A binder for this site on a Flavobacterium GLPGLI family protein faced a mixed chemical problem. Greasy side chains lay beside asparagines, charged groups and exposed loop backbone, and covering the former risked taking water from the latter without replacing its hydrogen bonds. Every structure and binding outcome here came from computation, with nothing measured at the bench.

Target sequence: MKNYQKKSIFLILFGLFLNICALHSQTTYNKTPINNWFDNTIGKENLAIYNGSRHVNYYITLDKSHSYYASRKFTTGSLKYEDQDYYNVELKYDVNNDILVCRPIGEFDYMGINVIKEKTANFSIYDKQFVNINYENPSCPVFMTGYYQEIIFSKNNILYIKHHKSRTKVIDTKTISDGVNQNSTDEFKEKNEFILKYKEAYYRISSKSDIIKIFPEYKSTIKKYYNNNAQLEESDNKVFIENLIKEINTISNNVSN

Starting design, a 63-residue minibinder with two helices: EEEYKIQNEEDRQAAQESYAYLKRRYDRLKELEAEAGGRDEFTTARKNKTREDMGKVERVLRQ

All changes were made to the binder, each set on the running best.

The first design made D11E and S18F in helix 1 and T50V in helix 2. It was predicted to bind more tightly than the start. Serine 18 had touched only the target's F38, whereas the phenylalanine also reached I34 and N35. E11 still lay against the target's I34, and V50, like the threonine, only grazed the target's N46. Covering more hydrophobic surface with a ring was the likeliest benefit, though it was not tested alone. All three changes were kept.

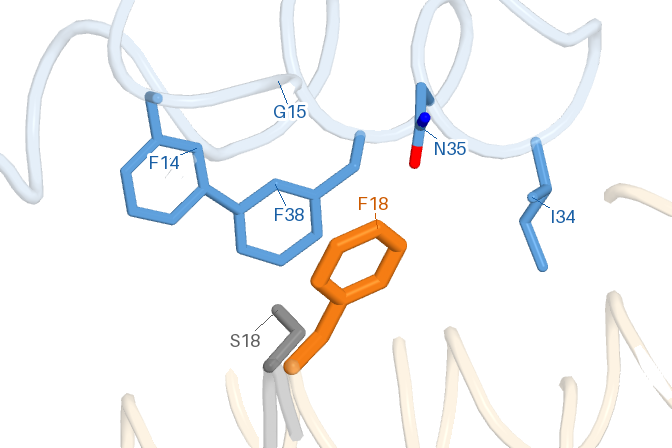
S18F near the target's I34, N35 and F38, with the old side chain in gray, the new one in orange and target residues in blue. Here and below, any dashes link polar atoms that lie close in one sampled model; the description keeps to bonds found in a majority of the models.

With Y21L and L22I, both in helix 1, the next design was predicted to bind more weakly. The tyrosine had hydrogen-bonded to the target's backbone at N46 and A48, while leucine, which has no hydroxyl, found no lasting contact. I22 touched the same target residues as L22 (F38, I42 and N46), so the lost tyrosine seemed the more probable cause.

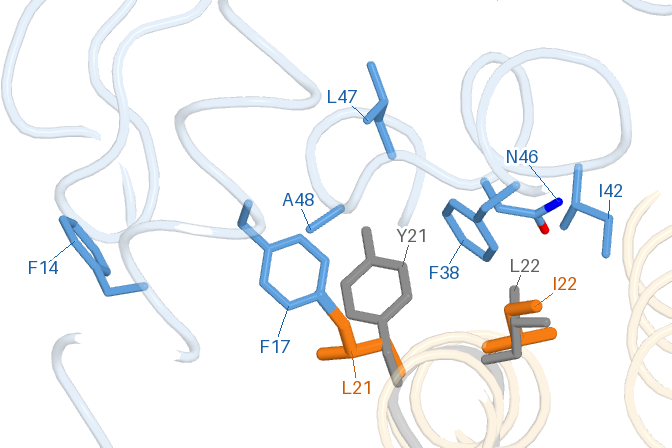
Y21L and L22I beside the target's F38, I42, N46 and A48.

E17Q in helix 1 and K56R in helix 2 gave a design predicted to bind more tightly, and it became the running best. The glutamate had made no steady contact, and the neutral glutamine just brushed the target's L16 and I20. Arginine rested on the target's I42, as lysine had. These small differences did not clearly explain the gain.

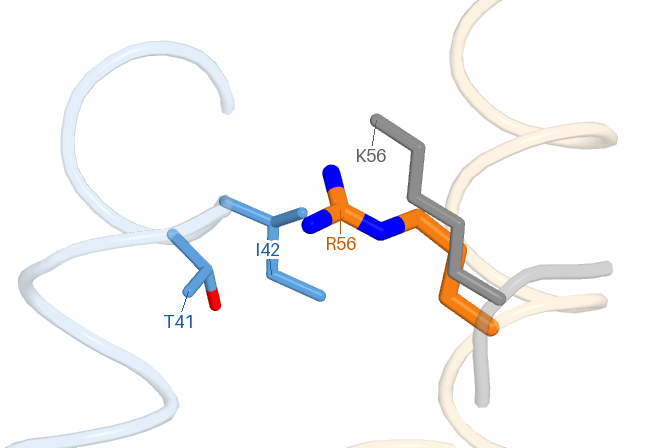
K56R next to the target's T41 and I42.

A design combining Y4M, L32M, E52S and R56K was predicted to bind far more weakly. In the binder's opening loop, methionine kept the tyrosine's packing on the target's P33, I34 and W37 but lost its hydrogen bond to the I34 backbone. The binder's D40 also lost its salt bridge to the target's R54. Positions 32 and 56 kept their partners and 52 had none, so the missing polar links may have mattered.

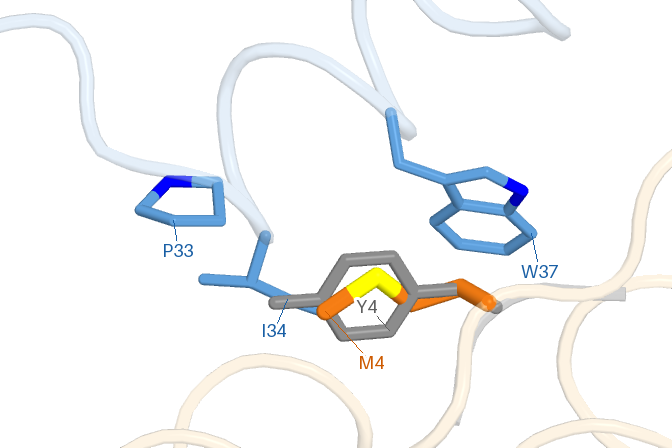
Y4M against the target's P33, I34 and W37.

Y21I with F42E was predicted to bind much more weakly. Isoleucine lost the tyrosine's backbone hydrogen bonds and hardly reached the target's N46. In helix 2, F42 had nestled among the target's R54, F108, Y110, M111 and I113. Glutamate gained a hydrogen bond to Y110 but let go of F108 and I113, and its charge probably suited this largely hydrophobic patch poorly.

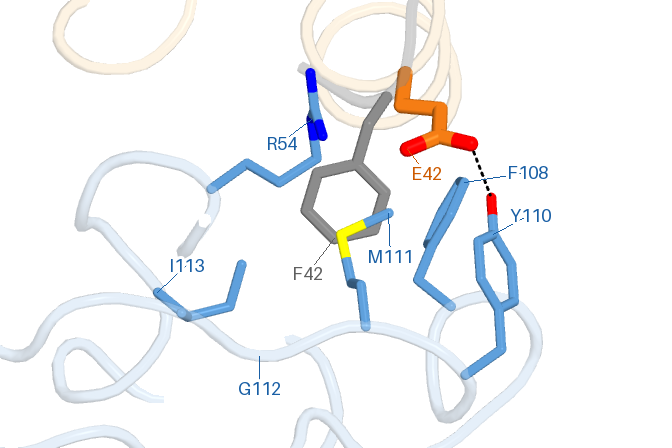
F42E among the target's R54, F108, Y110, M111 and I113.

The design carrying E35A, E41P, A45G and E52S was predicted to bind more tightly, and all four changes went forward. Positions 35, 41 and 52 had no steady target contact before or after, and glycine 45 touched the target's F108 less than alanine had. The contacts thus offered no explanation. Removing three negative charges, or placing proline near the start of helix 2, where it is often tolerated, may have helped indirectly.

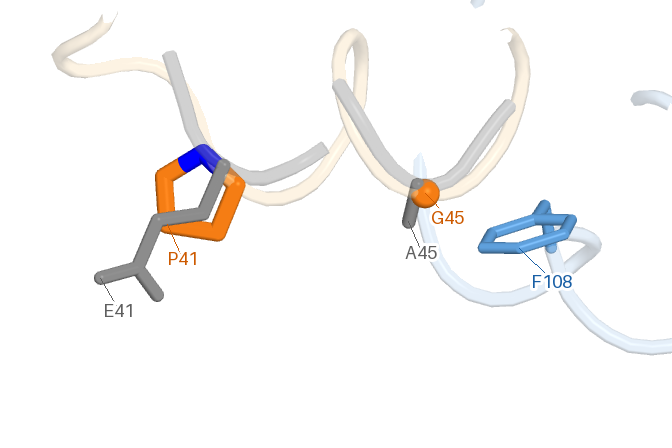
A45G and E41P, drawn with the target's F108.

R25W in helix 1 and R56L in helix 2 made a design predicted to bind far more weakly. Arginine 25 had hydrogen-bonded to the target's N46, N51 and Y50 backbone. Tryptophan packed broadly from E45 to N51 on the target but kept only the bond to N51. Leucine 56 left the target's I42 and merely skimmed W37 and T41.

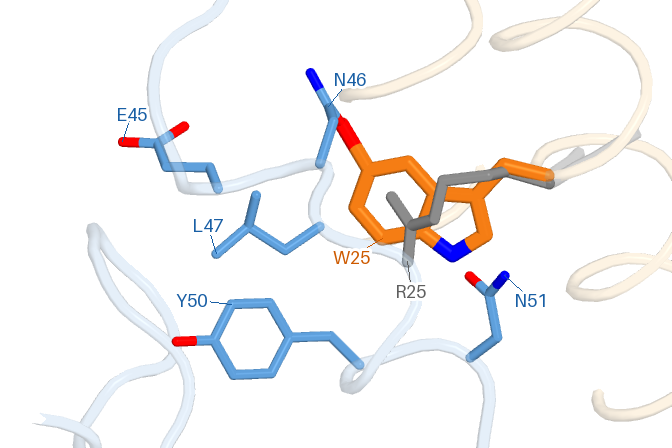
R25W beside the target's E45, N46, Y50 and N51.

When R25W came with E11Q and R24S instead, the design was again predicted to bind much more weakly. Q11 stayed on the target's I34, and position 24 had no steady contact either way. The tryptophan made the same trade as before, suggesting that extra packing could not replace arginine's several hydrogen-bond donors in this polar stretch.

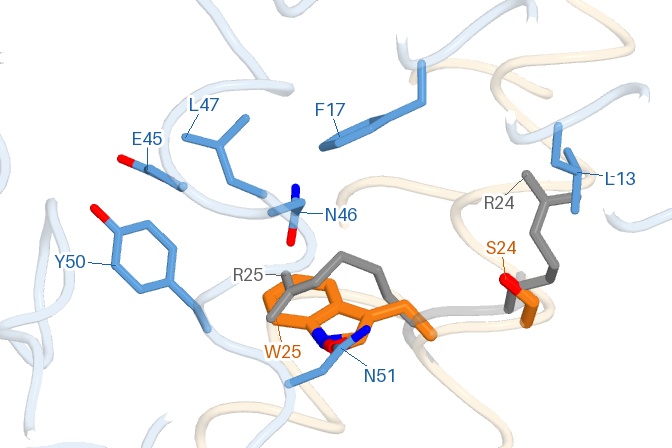
R25W and R24S, with the target's N46, Y50 and N51 among the residues drawn.

Y21W, F42W and G45A were together predicted to bind far more weakly. W21 packed on the target's L16 and A48 and kept the backbone bond to N46, but not the one to A48. W42 lost the target's F108 and I113, although A45 regained packing on F108. The larger rings may have fitted their sites less well.

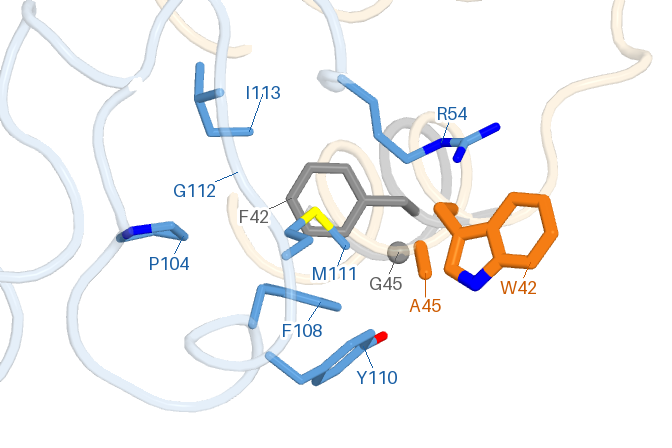
F42W and G45A near the target's R54, F108, Y110, M111 and I113.

For F18L, R46S and R56N, the prediction was much weaker binding. No reliable bound arrangement emerged, so new contacts could not be read. The changes removed the ring at 18, the arginine on the target's I42, and the binder's R46, which had bonded to the target's backbone at Y50 and G52 and packed on F108 and I113. Serine was presumably too short for that job.

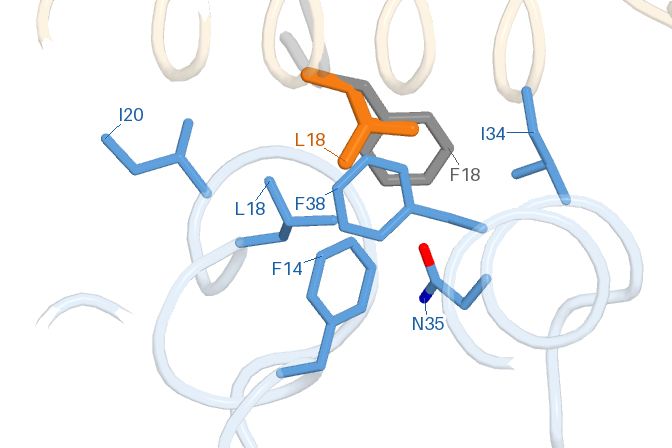
F18L by the target's I20, I34, N35 and F38.

A design with Y4V, Q17M, F42W and R56E was predicted to bind more weakly. Valine kept the packing at position 4 without the backbone hydrogen bond. M17 shifted from the target's I20 to F10, and E56 from the target's I42 to W37. Here W42 retained all of the phenylalanine's partners and added a bond to the target's F108 backbone, so bulk alone did not exclude tryptophan from this patch.

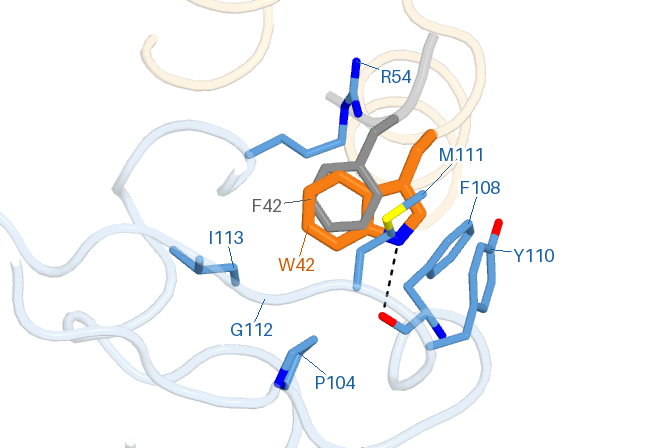
F42W among the target's R54, F108, Y110, M111 and I113.

E11D, F18Y, F42S and D53A produced a design predicted to bind far more weakly, and its placement on the target was uncertain. Serine removed the ring at 42, while alanine removed the group that had hydrogen-bonded to the target's N46. The subtler changes at 11 and 18, both beside the target's I34, could not be judged separately.

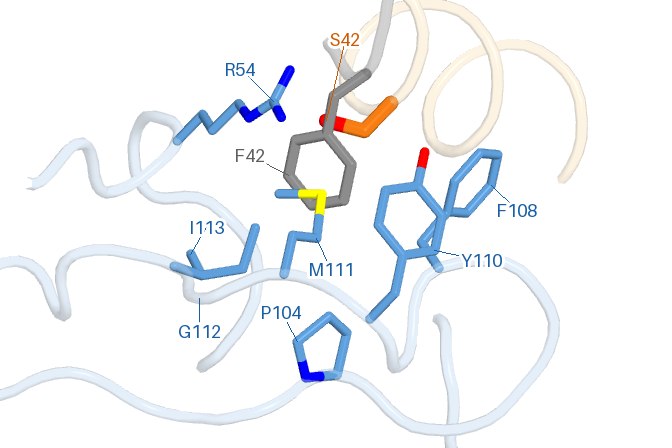
F42S with the target's R54, F108, Y110, M111 and I113.

Much weaker binding was predicted for Y4M, E11D, F18D and G45A. M4 lost the target's I34 altogether, though D11 still touched it and A45 packed on the target's F108. Where F18 had spanned the target's I20, I34, N35 and F38, aspartate reached only F38. A short, charged side chain was probably a poor cover for that greasy surface.

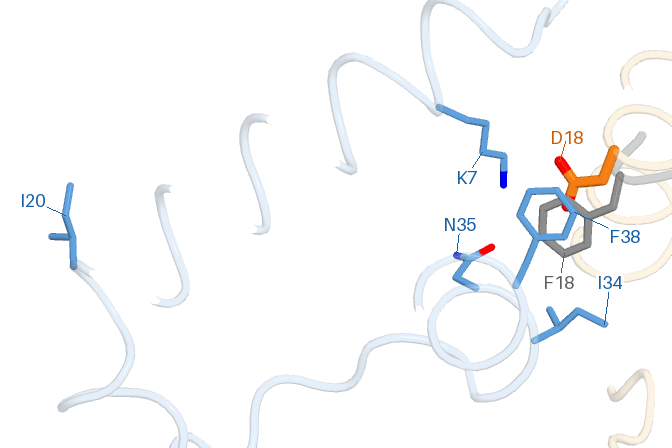
F18D near the target's I20, I34, N35 and F38.

The design with Y21V, K49W and D53K was predicted to bind far more weakly and had no dependable position on the target. Valine could not supply the tyrosine's hydrogen bonds, and tryptophan could not replace the salt bridge from K49 to the target's E45. D53 had sat near that same negative E45, but swapping it for lysine did not rescue this combination.

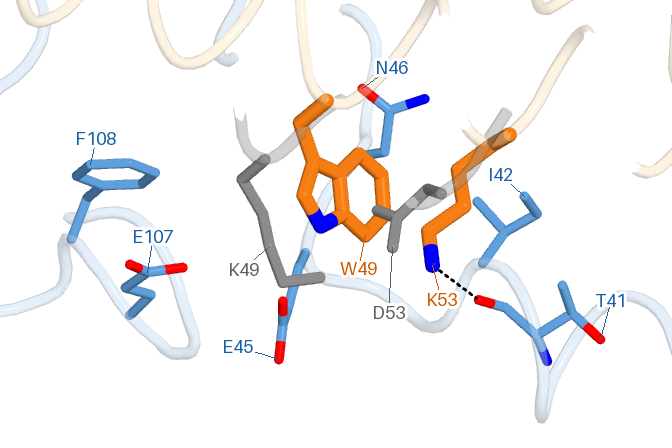
K49W and D53K near the target's I42, E45, N46 and F108.

F18E, R28L, D40S and R56F were predicted to bind much more weakly, with the complex too uncertain to interpret. They put a charge in place of the ring at 18 and replaced the side chains that had bonded to the target's N51 backbone, paired with its R54 and rested on its I42, respectively. Any of these could have contributed.

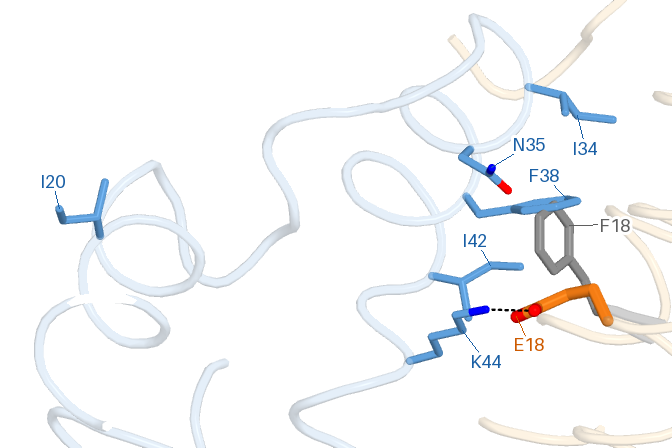
F18E beside the target's I20, I34, N35 and F38.

The best design overall carried D11E, E17Q, S18F, E35A, E41P, A45G, T50V, E52S and K56R. It was predicted to bind far more tightly than the start, with a confidently modelled interface.

Final sequence: EEEYKIQNEEERQAAQQFYAYLKRRYDRLKELEAAAGGRDPFTTGRKNKVRSDMGRVERVLRQ

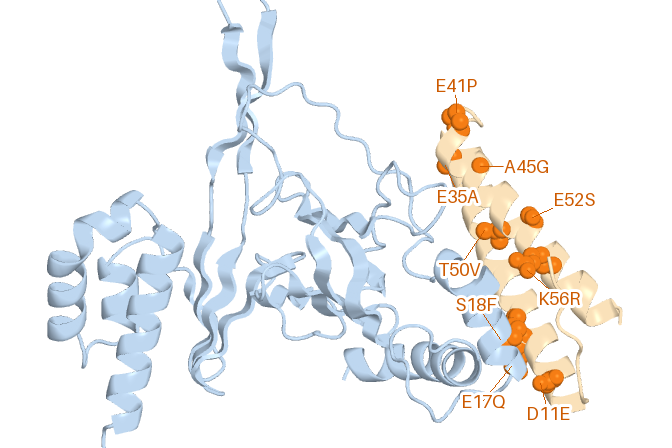
The final complex, with the target in pale blue, the binder in pale orange and side chains that differ from the start as orange spheres.

Although changes always came in groups, the predictions favored aromatic rings on the hydrophobic patches: binder F18 over the target's I34 and F38, F42 among the target's F108, M111 and I113, and Y4 along the target's P33, I34 and W37, where it also bonded to backbone. Between the patches, they favored hydrogen-bond donors, with binder Y21, R25, R28 and R46 addressing the target's stretch from N46 to G52. Binder D40 and K49 supplied opposite charges for the target's R54 and E45, while L22, D53 and R56 covered its I42. The predictions argued against small or acidic side chains at 18 and 42, and against trading the hydrogen bonds of 4, 21 and 25 for hydrophobic packing.